Researcher: The target is a YdeI/OmpD-associated bacteriocin-protection protein from Mycoplasmatota: MRIEFFKHETDFWNWLNQNYDSNEGLWIKFDKSKTSSTLSAYQALQTALCFGWIDGQIKSIDETYYMKYFKKRTSKSIWSTLNKKYANQLIKDKKMMPSGLLQIQKAKTDGRWEKSDKPPVDFNIEDFKFLLRSYPKAYETYLNFSASIQKTYALSYYTLKKPESRIRRLETIIQRLESGLKPM

The starting minibinder is: DMDDLEDILEELGPVAYEVYLMALLAVDDGMDDEEELSEYLEVTANYPEDGYEQVRHLYETIKRIRQ

Computed backbone of the complex, before any changes:
Amino acid sequence: MRIEFFKHETDFWNWLNQNYDSNEGLWIKFDKSKTSSTLSAYQALQTALCFGWIDGQIKSIDETYYMKYFKKRTSKSIWSTLNKKYANQLIKDKKMMPSGLLQIQKAKTDGRWEKSDKPPVDFNIEDFKFLLRSYPKAYETYLNFSASIQKTYALSYYTLKKPESRIRRLETIIQRLESGLKPM
Amino acid sequence: DMDDLEDILEELGPVAYEVYLMALLAVDDGMDDEEELSEYLEVTANYPEDGYEQVRHLYETIKRIRQ
């Protein structure tokens, strides 16, 4: 288990400059304090993207520290809308390295880059609200949530392809809404 | 465990609520088709900035806590 702590973004940059092609990942320890001057998780992600790496798992260490796993992207690594935005800005800022560009090129070639731009074809909030109208208590609870949470419930339903999966999901959503449970 | 969950949610920041809800619903449904689950978690990963591995880990963490 390889764990590193970096004082500065340039320290992680230099590490990746020598290790970007490794199939072994790296655990990076981060200070939980918002006022820390050490490498932040945001800076680590920016640096990782430049070299075709990505973050993933988080593990708690103690009250002061946690760690995040970073590894080279694989042919199965997805590209979120936000990470594409970050990558495009890094290219514009001339910070993106050849190994980072290669990972982007691979993703564009095999369709992974565009995949995140394709919402469920039948996604419709008003249709989803209509499904809930037959359950007045759930419907009332749903309408009191923010637009973002309302969209999230609908997306959780429409993302499922199988009709039987949608039926089960709708039942789960209704039971949760009737219980008055907050999203968390 | 719960410490891991807290750190995951803190890292997710403004979208933690939405991502947690998506993952929780998959656990509560008892999704048993791995292909369908993986595709669902890929869509979930598009909300946060950090990708599939983080969202998969969140799902597994919630599942462990609820056993």

Modeller: All structures and outcomes here are computed predictions, with no experimental confirmation.

Researcher: Binder Asp3, in helix 1, only grazes target Ser60. Would binding be better or worse with glutamate in its place?

Modeller: Neither, it is predicted to be similar. Glutamate also just brushes Ser60, so the starting sequence remains the working design.

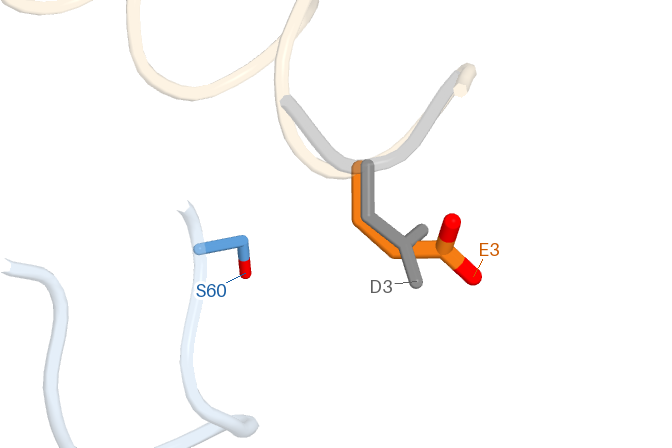
Glutamate (orange) in place of Asp3 (gray), with target Ser60 (blue). Here and below, any dashes link polar atoms that lie close in one sampled model; the discussion ignores those that don't recur across predictions.

Researcher: Binder Asp29, in helix 2, lies against target Arg168, salt-bridges Arg169 and hydrogen-bonds to Thr172. Would one anticipate weaker binding with glutamate there?

Modeller: Yes, far weaker binding is anticipated, and the mutant cannot be placed reliably. The charge is unchanged, so this site probably needs aspartate's shorter reach.

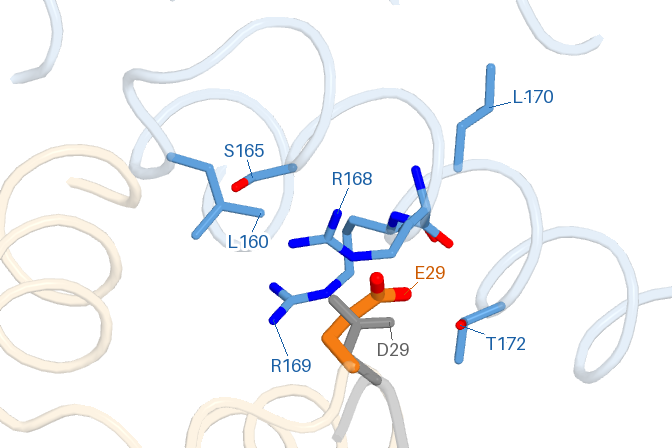
Glutamate in place of Asp29, overlaid on the earlier pose, with target Arg168, Arg169 and Thr172.

Researcher: What is expected from lysine in place of Leu21, which sits in helix 2 against target Thr152, Tyr153, Arg176 and Pro183?

Modeller: Probably greatly diminished binding, with no dependable pose. Lysine would bring a positive charge into a largely nonpolar contact beside Arg176, which may explain it.

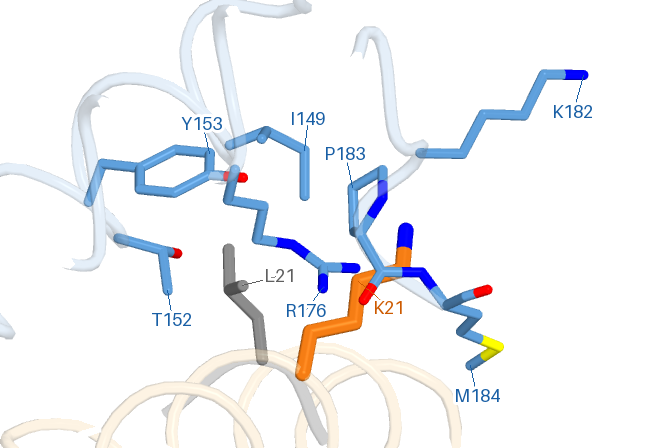
Lysine in place of Leu21, overlaid on the earlier pose, with target Thr152, Tyr153, Arg176 and Pro183.

Researcher: Binder Glu36, in helix 3, touches target Leu160 and Lys162 and hydrogen-bonds to Ser165. Does tryptophan in its place make a stronger binder?

Modeller: No, it is predicted to be much weaker, and its placement is uncertain. The bulky ring may fit poorly and forfeit the hydrogen bond.

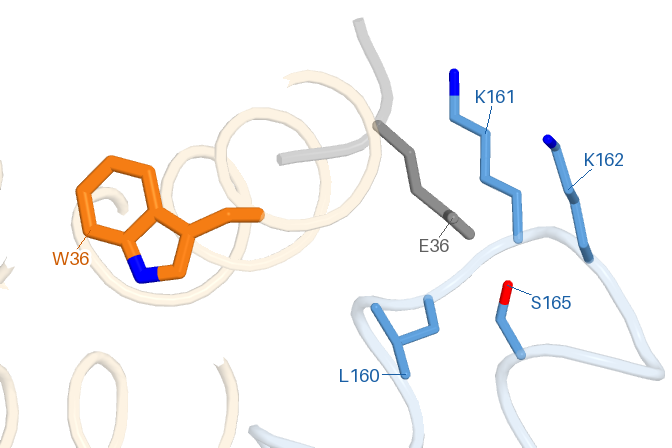
Tryptophan in place of Glu36, overlaid on the earlier pose, with target Leu160, Lys162 and Ser165.

Researcher: Would binding be better or worse with tyrosine in place of Pro48, a helix 3 residue that hardly reaches target Ser80?

Modeller: Better, by prediction, and Tyr48 joins the working design. It hydrogen-bonds to target Thr152, taking over from binder Tyr47. Its longer reach may help, and removing proline may steady the helix.

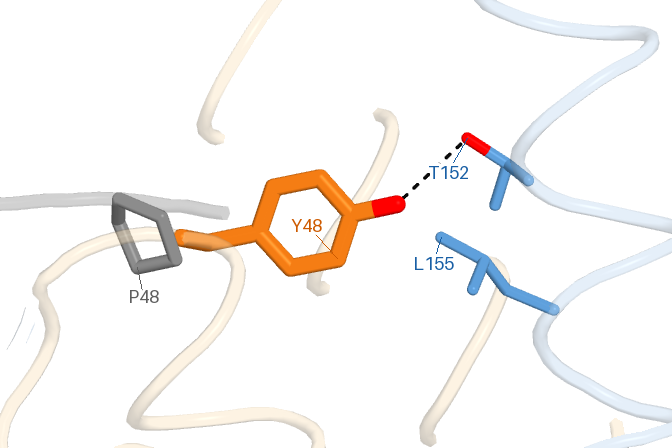
Tyrosine in place of Pro48, with target Thr152 and Leu155.

Researcher: Binder Glu42, in helix 3, rests on target Ile78. Would one anticipate weaker binding with leucine in its place?

Modeller: Yes, in this working design much weaker binding is anticipated. No trustworthy pose emerges, and the old contact does not explain the loss.

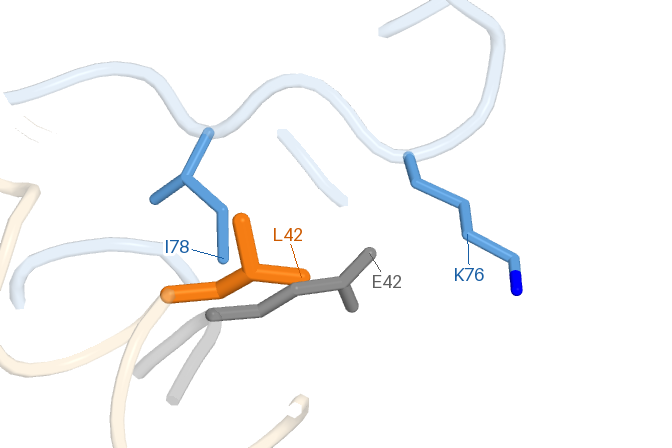
Leucine in place of Glu42, overlaid on the earlier pose, with target Lys76 and Ile78.

Researcher: What is expected from proline in place of that same Glu42?

Modeller: Probably sharply diminished binding. Proline still meets target Ile78, but contacts with target Leu155, Leu160 and Lys162 are lost from binder Met22, Met31 and Asp33, respectively. Lacking a backbone amide hydrogen, proline plausibly distorts helix 3.

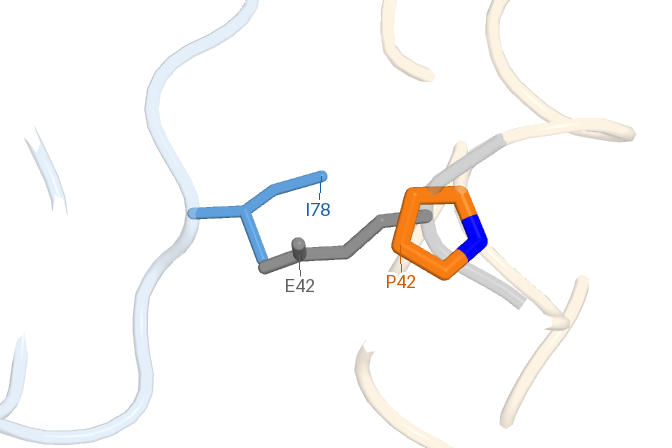
Proline in place of Glu42, with target Ile78.

Researcher: Binder Glu11, in helix 1, salt-bridges target Lys32. Is the mutant with glutamine there a stronger binder?

Modeller: No, it is predicted to bind about as well, so Glu11 stays. Glutamine touches target Ile58 and hydrogen-bonds to Tyr66, perhaps offsetting the lost bridge.

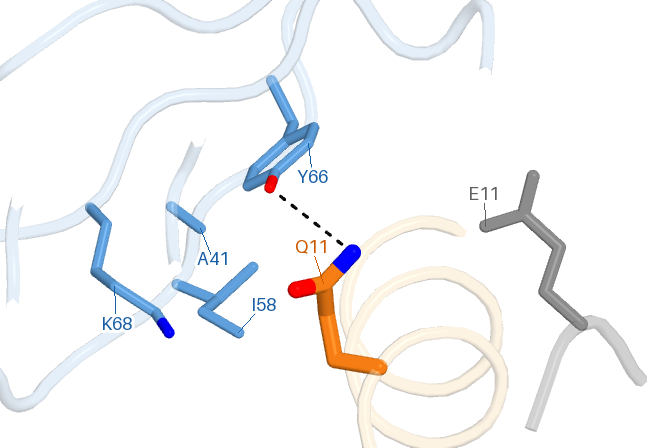
Glutamine in place of Glu11, with target Ile58 and Tyr66.

Researcher: Would binding be better or worse with isoleucine in place of Tyr20, which leans from helix 2 onto target Met184?

Modeller: Far worse, the prediction suggests. Isoleucine keeps no consistent target contact, and binder Leu25, Asp29 and Tyr40 lose some packing. The shorter, branched side chain probably cannot reach Met184.

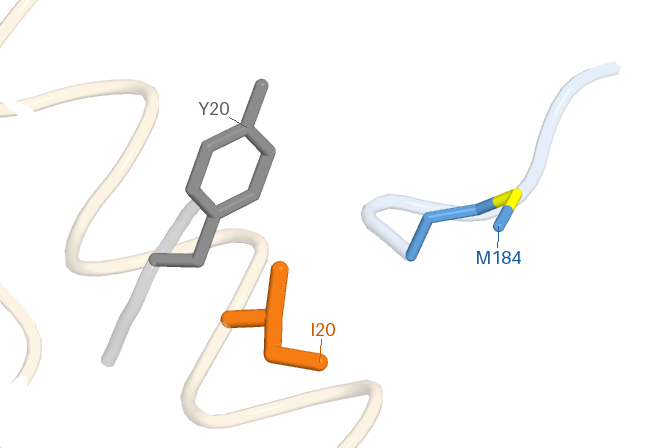
Isoleucine in place of Tyr20, with target Met184.

Researcher: Binder Gln54, in helix 4, lies against target Gly56. Would one anticipate weaker binding with phenylalanine there?

Modeller: No, comparable binding is anticipated, and Gln54 stays. The ring meets target Ile58 while binder Leu21 loses target Arg176, possibly an even trade.

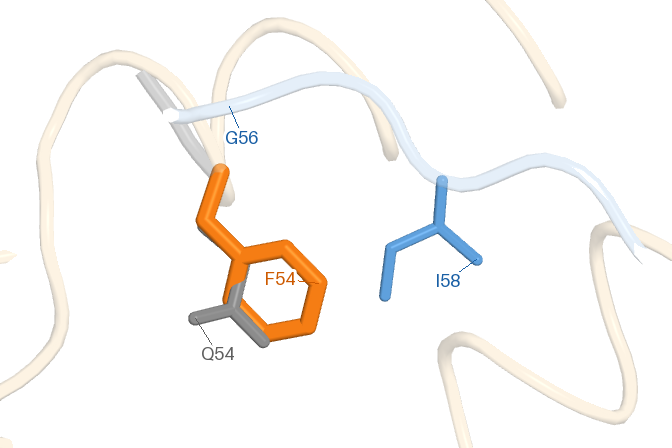
Phenylalanine in place of Gln54, with target Gly56 and Ile58.

Researcher: What is expected from glutamate in place of Tyr17, a helix 2 residue touching target Ile149 and Met184?

Modeller: Probably improved binding, so Glu17 enters the working design. It keeps those modelled contacts and adds target Pro183, while binder Asp28 gains a salt bridge to target Arg176. The benefit may come partly from helix 2 settling differently.

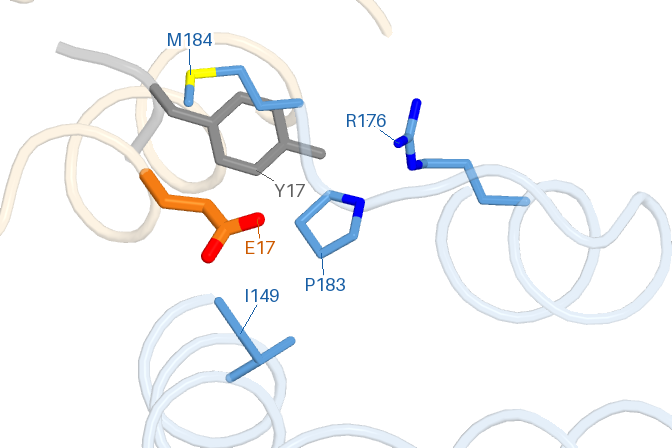
Glutamate in place of Tyr17, with target Ile149, Arg176, Pro183 and Met184.

Researcher: Binder Glu53, in helix 4, contacts target Ile54, Gly56 and the similarly charged Asp55. Does tryptophan in its place make a stronger binder?

Modeller: No, a far weaker one is predicted. Tryptophan retains only Gly56, and binder Glu11 loses packing against target Tyr66 and Lys68. A poor fit for the ring may outweigh any relief from repulsion.

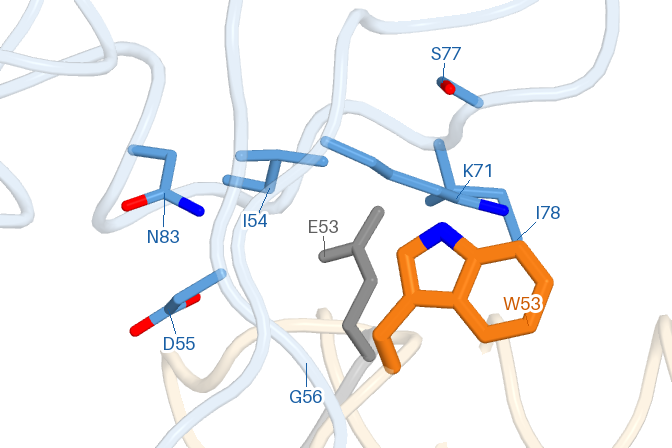
Tryptophan in place of Glu53, with target Ile54, Asp55 and Gly56.

Researcher: Binder His57, in helix 4, touches target Gln57 and Ile58 and hydrogen-bonds to the latter's backbone. Would binding be better or worse with serine there?

Modeller: Neither, similar binding is expected, and His57 stays. Serine gives up the packing but preserves the hydrogen bond, suggesting that the bond matters more.

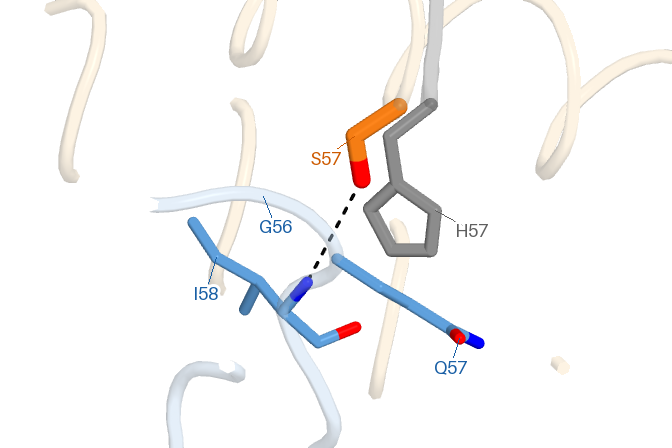
Serine in place of His57, with target Gln57 and Ile58.

Researcher: Binder Glu42 now touches target Ile78, salt-bridges Lys115 and sits close to Asp117. Would one anticipate weaker binding with leucine in its place in this working design?

Modeller: No, better binding is anticipated, and Leu42 is carried forward. Leucine packs against Ile78 and Lys115, and probably relieves repulsion from Asp117. The same substitution fares far worse without binder Glu17, so its value appears to depend on how the binder sits.

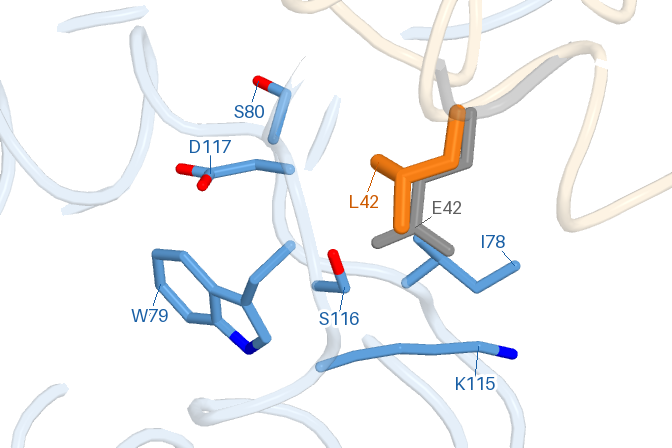
Leucine in place of Glu42, with target Ile78, Lys115 and Asp117.

Researcher: What is expected from threonine in place of Ile8, which meets target Ile58 from helix 1?

Modeller: Probably unchanged binding, so Ile8 stays. Threonine only skims Ile58 in the prediction, but a new hydrogen bond from binder Gln54 to target Asp55 may compensate.

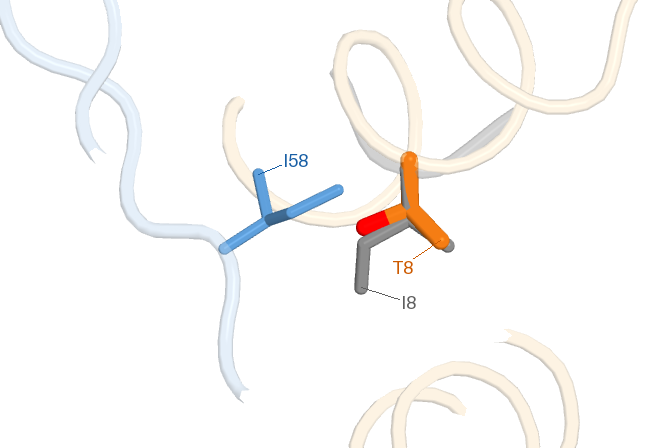
Threonine in place of Ile8, with target Ile58.

Researcher: Binder Tyr47, in helix 3, rests against target Leu155. Is the mutant with methionine there a stronger binder?

Modeller: No, it is predicted to be much weaker. Methionine keeps Leu155 and adds target Pro119, so the local contacts do not explain it. Farther away, binder Leu9 and Glu11 lose packing against target Met184 and Lys68, respectively.

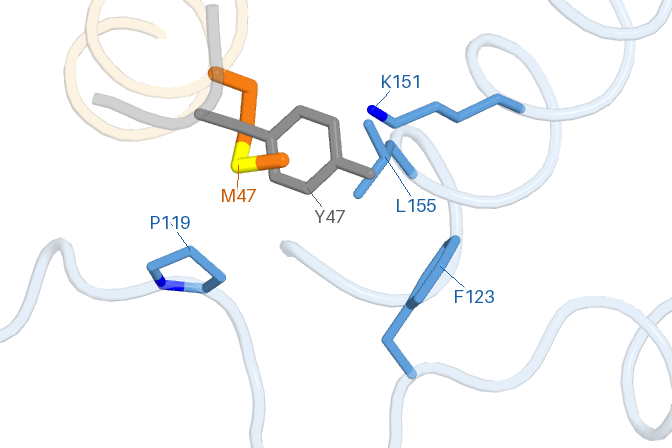
Methionine in place of Tyr47, with target Pro119 and Leu155.

Researcher: Would binding be better or worse with aspartate in place of His57, the hydrogen-bond partner of the target's Ile58 backbone?

Modeller: Much worse, by prediction, with no reliable pose. Histidine and serine can both donate a hydrogen bond, whereas charged aspartate cannot. It may also be repelled by target Asp55.

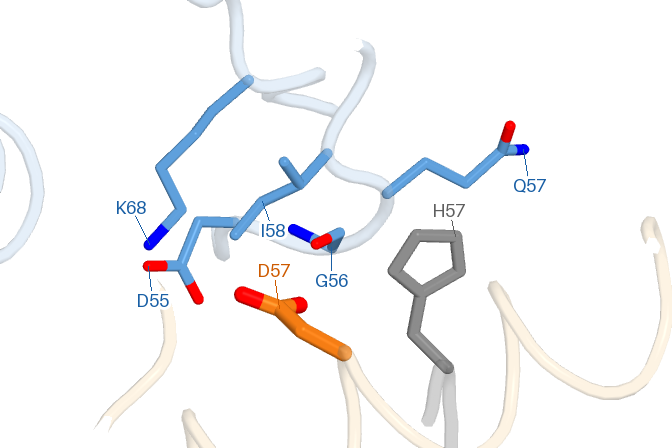
Aspartate in place of His57, overlaid on the earlier pose, with target Asp55, Gln57 and Ile58.

Researcher: Binder Tyr20 now contacts target Pro183 and Met184. Would one anticipate weaker binding with methionine in its place?

Modeller: No, comparable binding is anticipated, and Tyr20 stays. Unlike isoleucine, methionine still touches Met184, which suggests that reach matters more here than an aromatic ring.

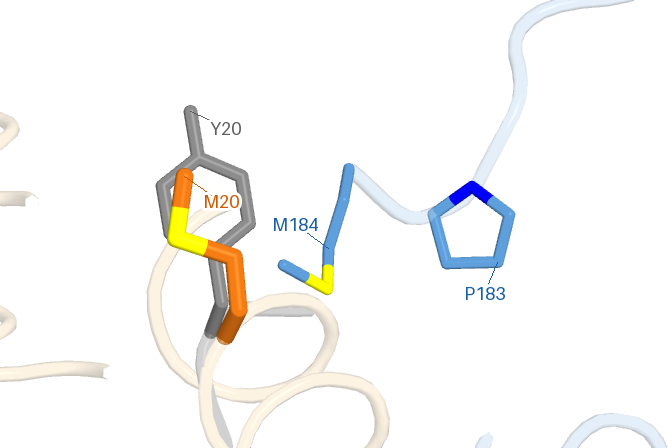
Methionine in place of Tyr20, with target Pro183 and Met184.

Researcher: Which design comes out best overall?

Modeller: The one with glutamate in place of Tyr17, leucine in place of Glu42 and tyrosine in place of Pro48. It has a confidently modelled interface and is predicted to bind far better than the start: DMDDLEDILEELGPVAEEVYLMALLAVDDGMDDEEELSEYLLVTANYYEDGYEQVRHLYETIKRIRQ

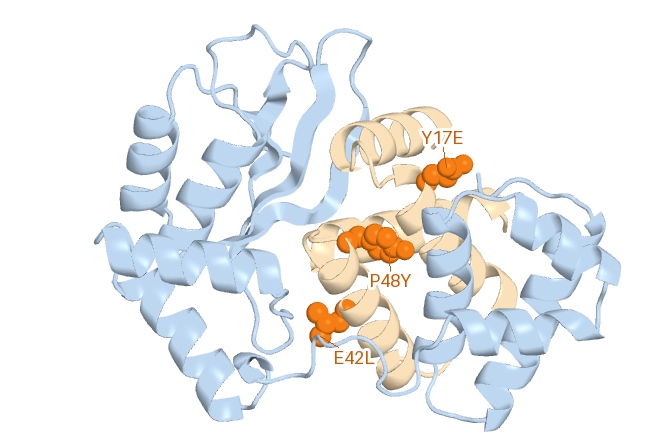
The final complex, with the target pale blue, the binder pale orange and the substituted side chains as orange spheres.

Researcher: What does this target want from a binder?

Modeller: Along helix 2, the predictions favor nonpolar Leu21 against target Thr152, Tyr153 and Pro183, and a side chain at position 20 long enough to reach target Met184. They prefer glutamate to tyrosine at 17, and the short, acidic Asp29 beside target Arg169 and Thr172.

On helix 3, they favor Glu36 bonding to target Ser165, and tyrosines at 47 and 48 beside target Leu155 and Thr152. Leucine at 42, against target Ile78, is favored once Glu17 is present. On helix 4, position 57 appears to need a hydrogen-bond donor for the target's Ile58 backbone.

Binder positions 3, 8, 11 and 54 tolerate the substitutions tried. The predictions disfavor isoleucine at 20, lysine at 21, glutamate at 29, tryptophan at 36 or 53, proline at 42, methionine at 47 and aspartate at 57.